# Paired edits to a minibinder against a bacterial DNA repair methyltransferase

The starting design is an 88-residue minibinder with three helices, modelled against bacterial methylated-DNA--[protein]-cysteine S-methyltransferase.

Target: MKEKSPTAERSPRWQAIYEVVARIPYGRVATYGQVAALAGYPGRARQVGYALAGMPEDLDLPWHRVINAQGEVSPRTWTKIHEFQQVLLEREGIVFKGVRLDLKCYRWEPEDS

Starting design: NKKKEMYRKMREKLIPILEILKKIESIILNILMEILEKSGGKYEDELKKEINKVTKTSIRHYLLLQGALEPEDDSEEDVEIRIERILA

In silico complex, binder last:
Amino acid sequence: MKEKSPTAERSPRWQAIYEVVARIPYGRVATYGQVAALAGYPGRARQVGYALAGMPEDLDLPWHRVINAQGEVSPRTWTKIHEFQQVLLEREGIVFKGVRLDLKCYRWEPEDS
Amino acid sequence: NKKKEMYRKMREKLIPILEILKKIESIILNILMEILEKSGGKYEDELKKEINKVTKTSIRHYLLLQGALEPEDDSEEDVEIRIERILA
């Protein structure tokens, strides 16, 4: 399936989101809202998911390190991608209880300076 | 405003579609992986390429769904933005 232009837009907003996601360290996670705020767009958590979905194929970002505010990777229906994201995070040393991780333990806390 | 209501209605209709697509893609991936396991290496490169393509598509649908499921006000800065909208 070919990449579609509208979701792969290189707007300054999406580029800012990609740059934030690229900074999430190994073994840490960030919520969609956290990524949006750090990118300069607080309140735009939905745009983070849309931007990652529209990510150009040659951009290899750690999308698996972005999770919802509940610390979940499988909020509704179990699918292969839920398994895949959880496996990727577990390989980085993150411990799950079911489909949830403890954000207090694993949330990325970037330095401002 | 009317744009916000339109996007809400679109999102509500797209969510179940994306969930169905992800389920179909999971079935396809299960089948492809089973064929790869049983093939004894025959067509391995072709099967891995197809698995990769379906996986990338499913990741895209998953990320769209996760974005669509996010609440409008995800952070405390969302609250501040709402206060500005109320106008003093």

All structures and outcomes here are computed predictions, not measurements.

Binder helix 2 lies at the centre of the interface. Its I59, Y62 and L63 gather around target W63, while its L64 rests on target Y50 and A53. Helix 1 follows the target from R76 to K80, with binder E19 forming a salt bridge to R76. In the loop after helix 2, binder E70 and E72 lean against target R46.

Each mutant is made from, and compared with, the baseline, meaning the best design so far. All edits are on the binder.

## A68->Q and E72->W

With A68->Q and E72->W, predicted affinity for the target worsens sharply. In the baseline, A68 grazes target R46 and Y50, and E72 lies against R46. The mutant cannot be placed reliably, so its contacts are unknown. Added bulk and a lost negative charge may both suit the arginine poorly.

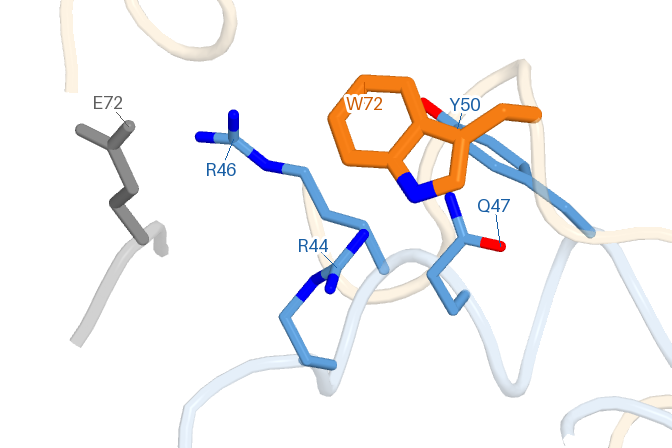
E72->W overlaid on the baseline pose near target R44, R46 and Y50, with the old side chain gray, the new one orange and target residues blue. Each close-up shows one of several predicted models, with close polar atoms joined by dashes; some don't hold up in repeat predictions, and the text doesn't count them.

## K23->E and E70->N

For K23->E with E70->N, computed affinity decreases relative to the baseline. The pose shifts, and where K23 rested on target T77, E23 only brushes T79. N70 keeps the contacts with target A45 and R46, including the backbone hydrogen bond, but loses Y32, perhaps because asparagine is shorter. Either loss could contribute.

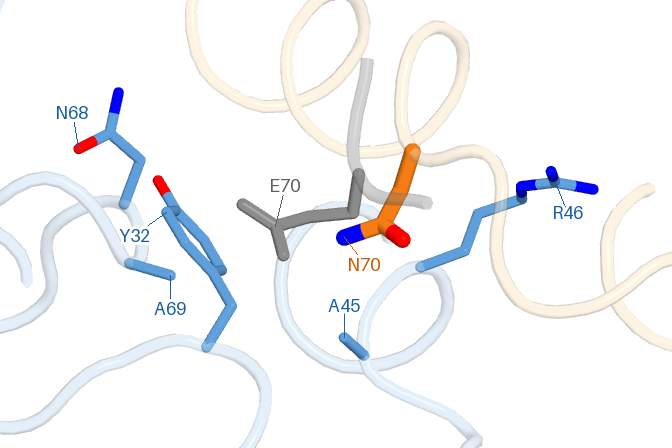
E70->N beside target Y32, A45 and R46.

## E70->I and D78->Y

The pair E70->I and D78->Y appears to impair predicted binding severely. Baseline E70 spans target Y32, A45 and R46, and D78 on helix 3 skims R44. No dependable pose emerges for the mutant. Replacing two acids with larger or greasier neutral groups plausibly spoils the match to this arginine-rich patch.

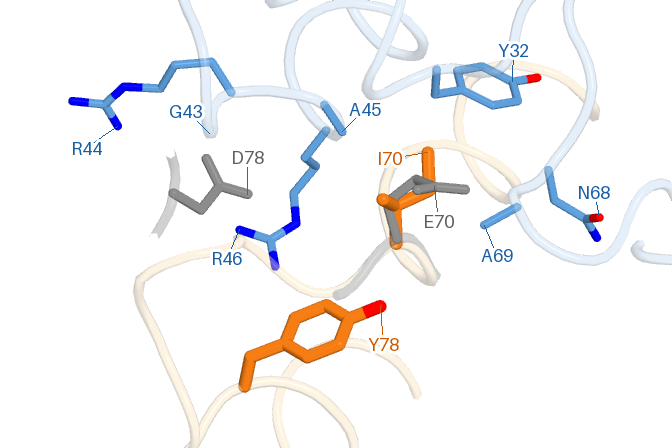
E70->I and D78->Y with target Y32, R44, A45 and R46.

## L63->Y and A68->N

The mutant with L63->Y and A68->N is predicted to perform far worse than the baseline. L63 normally nestles among target L52, A53 and W63, while A68 sits at the edge of R46 and Y50. The new placement is uncertain, but tyrosine may fit that nonpolar patch less well than leucine does.

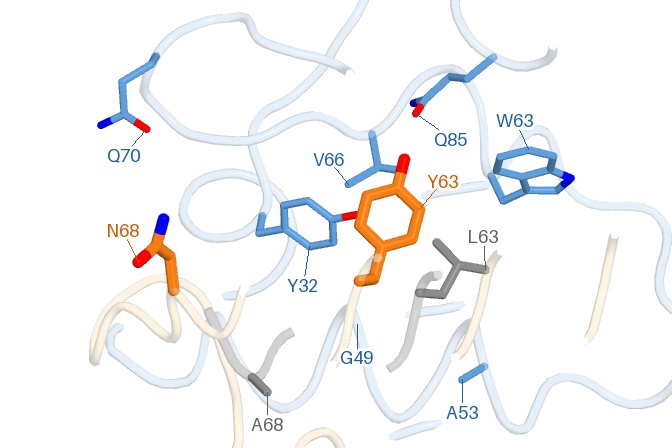
L63->Y and A68->N superposed on the baseline pose, near target Y32, G49, A53 and W63.

## L69->P and D74->M

After L69->P and D74->M, modelled affinity is much worse. Baseline L69 touches target R76, and D74 has no consistent partner. The mutant's contacts cannot be read with confidence. Proline lacks a backbone NH and could distort the end of helix 2, just ahead of the loop that meets target R46.

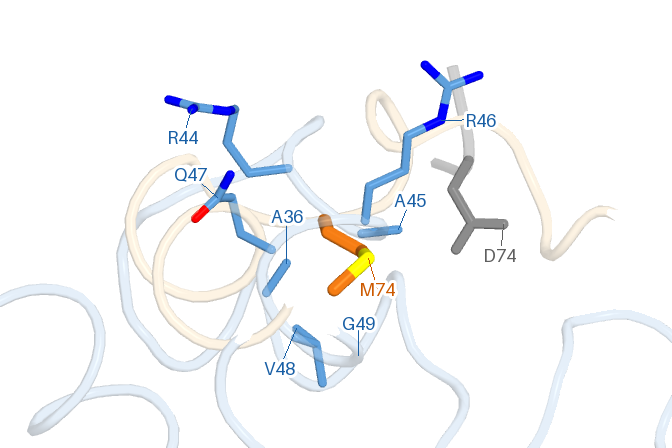
D74->M laid over the baseline pose, with target R44, R46 and Q47.

## P71->W and E72->T

With P71->W and E72->T on the binder, expected affinity falls far below the baseline. Both original residues face target R46, P71 only lightly, and the mutant has no trustworthy binding geometry. Removing proline may loosen the loop, while threonine offers neither the reach nor the charge of glutamate.

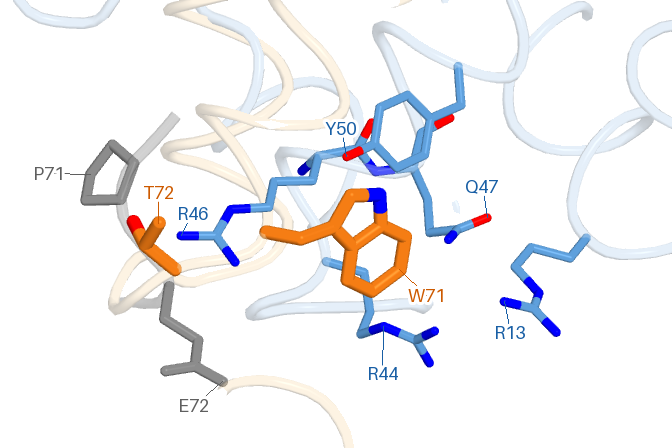
P71->W and E72->T overlaid on the baseline pose, near target R13, R44 and R46.

## I59->K and R85->L

Together, I59->K and R85->L appear to improve predicted binding greatly, and the mutant becomes the baseline. R85 had no stable contact, whereas L85 lays helix 3 against target Y50 and A53. K59 retains the contact I59 made with target W63 but gives up target I81.

The pose shifts as well. Binder K56 gains a salt bridge to target E57, binder E72 gains a backbone hydrogen bond to target R46, and binder L64 leaves target A53. Leucine covering a nonpolar surface is an attractive explanation, though neither edit is tested alone.

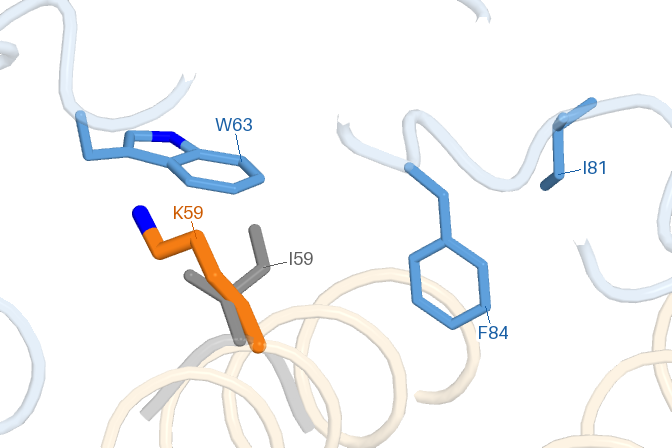
I59->K beside target W63, I81 and F84.

## L63->T and E72->L

Against the target, the L63->T and E72->L mutant is expected to perform far worse than the baseline. There, L63 meets target L52, A53 and W63, and E72 now has a salt bridge to R44 and hydrogen bonds with R46. The mutant yields no reliable pose. Threonine probably underfills the hydrophobic patch, and leucine cannot make the polar bonds of a carboxylate.

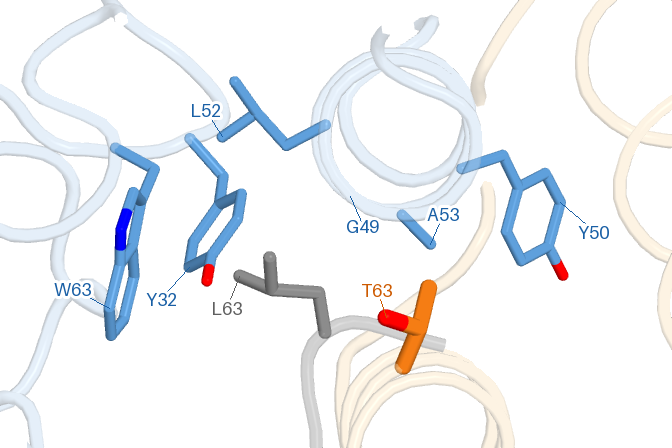
L63->T superposed on the baseline pose, among target L52, A53 and W63.

## K56->I and Y62->R

With K56->I and Y62->R, predicted affinity worsens greatly. The K56 salt bridge to target E57 gives way to glancing contacts around L52 and W63. Y62 lay against target W63 and S74 and hydrogen-bonded to Q85, but R62 rests only on target I81. As the pose moves, binder E72 also loses target R44, and binder M33 loses target I81. The cost seems to spread well beyond the edited sites.

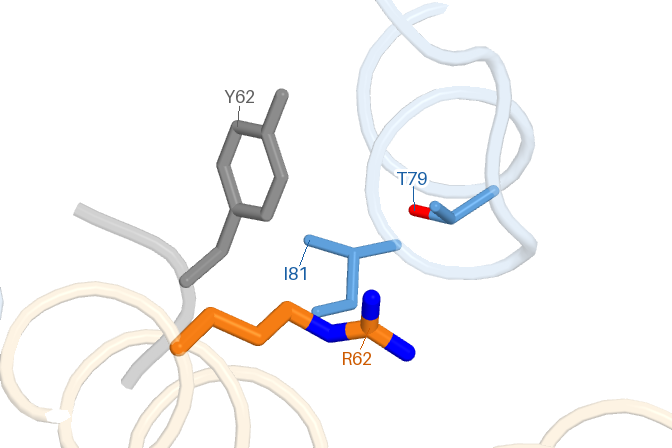
Y62->R near target T79 and I81, with the old binder laid onto the new pose.

## E70->D and I81->F

For E70->D with I81->F, computed affinity drops steeply relative to the baseline. Binder I81 normally fits against target R10, W14 and Y50, and binder E70 against Y32, A45 and R46. The mutant's position is unresolved. Since the edits preserve charge and hydrophobicity respectively, length or shape likely matters at one or both sites.

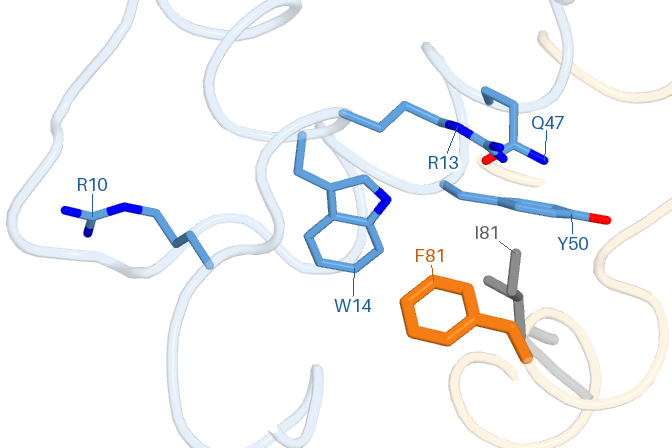
Binder I81->F with target R10, W14 and Y50.

## M33->E and L64->T

The edits M33->E and L64->T appear to improve modelled binding, and both enter the baseline. M33 touched target I81, while E33 forms a salt bridge with target K80. T64 only skims target G49, Y50 and A53, where L64 sat against Y50. Binder K22, N30 and K59 also gain contacts with target T79, K80 and I81 respectively. The new charge pair may steady helix 1, although the smaller residue at 64 could contribute too.

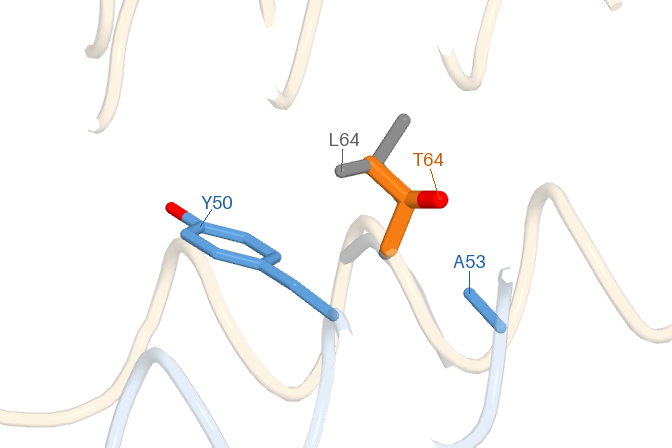
L64->T beside target Y50 and A53.

## Y62->R and E72->Y

The Y62->R and E72->Y mutant is predicted to perform much worse than the baseline. Y62 had been touching target I81 and H82 and hydrogen-bonding to Q85, while E72 held R44 and R46. No convincing arrangement replaces these contacts. Losing an aromatic ring at one site and an acid at the other may remove two anchors at once.

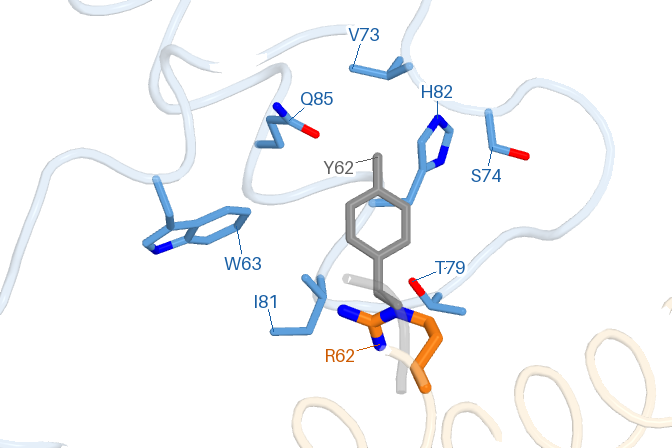
Y62->R overlaid on the baseline pose, near target W63, I81, H82 and Q85.

## S58->E and R60->M

After S58->E and R60->M, expected affinity is far worse. S58 only grazed target I81, whereas E58 lies against it and hydrogen-bonds to its backbone and to target T79. M60 touches target A53 as R60 did, and binder E19, S26 and Y62 gain polar bonds. These contacts do not explain the decline.

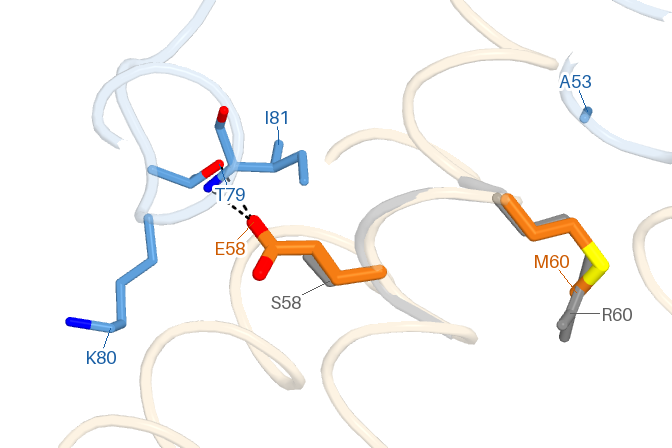
S58->E and R60->M with target A53, T79, K80 and I81.

## S26->N and R82->I

With S26->N and R82->I on the binder, predicted affinity increases, and this mutant becomes the baseline. S26 scarcely reached the target, but N26 rests on target T79 and hydrogen-bonds to the K80 backbone. I82 stays against target Y50, giving up the hydrogen bond R82 made there but removing a positive charge near target R46. Better reach and less repulsion may both help.

Elsewhere, binder E19, S58 and Y62 gain contacts with target R76, I81 and V73 respectively, while binder K59 and D78 lose target I81 and Q47.

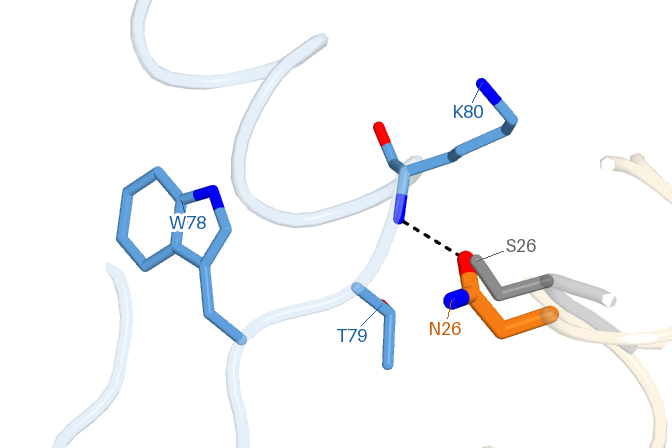
S26->N beside target W78, T79 and K80.

## T64->Y and I81->W

Combining T64->Y with I81->W appears to impair computed binding heavily. Y64 touches target Y50, as T64 does in the baseline. Binder W81 keeps target W14 and Y50 but trades R10 for T7 and G54. Despite some gains elsewhere, binder I82 and L85 both come off target Y50, and binder E70 no longer lies against target R46. The larger rings may crowd their neighbours away.

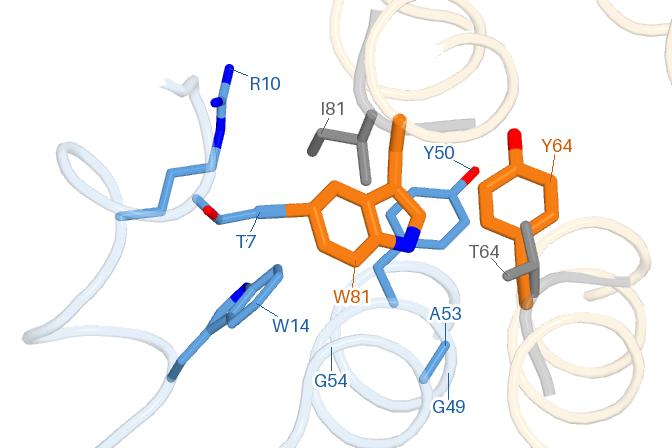
Binder I81->W and T64->Y with target T7, R10, W14, Y50 and G54.

## K59->L and E72->Y

The K59->L and E72->Y mutant is predicted to perform worse than the baseline. L59 keeps target W63 and adds target I81, but Y72 merely brushes target G43 and R46, without the salt bridge and hydrogen bonds of E72. Binder K56 and L63 also lose their packing against target E57 and W63. These losses seem to outweigh the added contact.

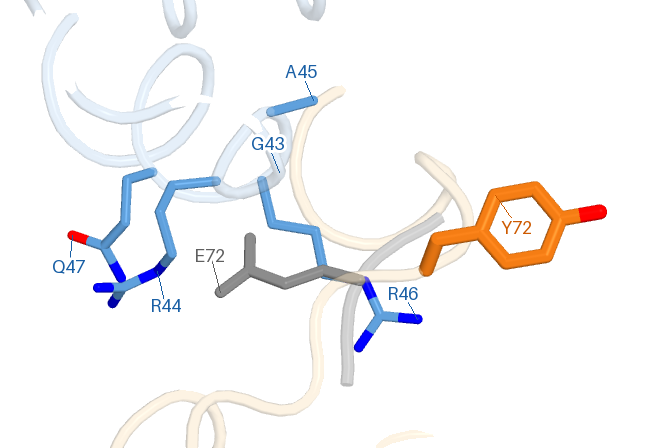
E72->Y near target G43, R44 and R46.

## The best design and what the target favors

The best design carries I59->K, R85->L, M33->E, L64->T, S26->N and R82->I. It has a confidently modelled interface and is predicted to bind far better than the start.

Final design: NKKKEMYRKMREKLIPILEILKKIENIILNILEEILEKSGGKYEDELKKEINKVTKTSKRHYLTLQGALEPEDDSEEDVEIIIELILA

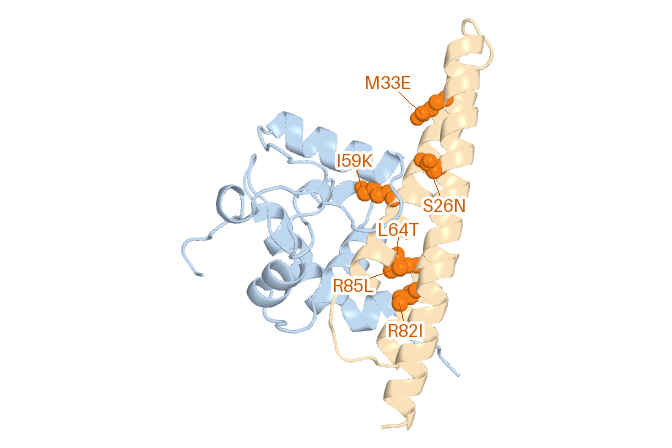
The whole final complex, with the target pale blue, the binder pale orange and side chains that differ from the start as orange spheres.

Because the edits come in pairs, preferences at single positions are inferences. At the centre, the predictions favor binder L63 on the target's L52, A53 and W63 patch, and binder Y62, whose ring and hydroxyl suit target I81, H82 and Q85. On helix 3 they favor medium aliphatic side chains, binder I81, I82 and L85, around target Y50.

Around this core, they favor complementary polar groups: glutamates at binder 70 and 72 for the target's R44 to R46 stretch, binder N26 and E33 for target K80, and binder K56 for target E57. They disfavor stripping acids from the binder loop, placing proline at binder 69, and putting aromatic rings at binder 63 or 81. An added positive charge near target R46 also looks best avoided, and extra hydrogen bonds alone do not ensure better predicted binding.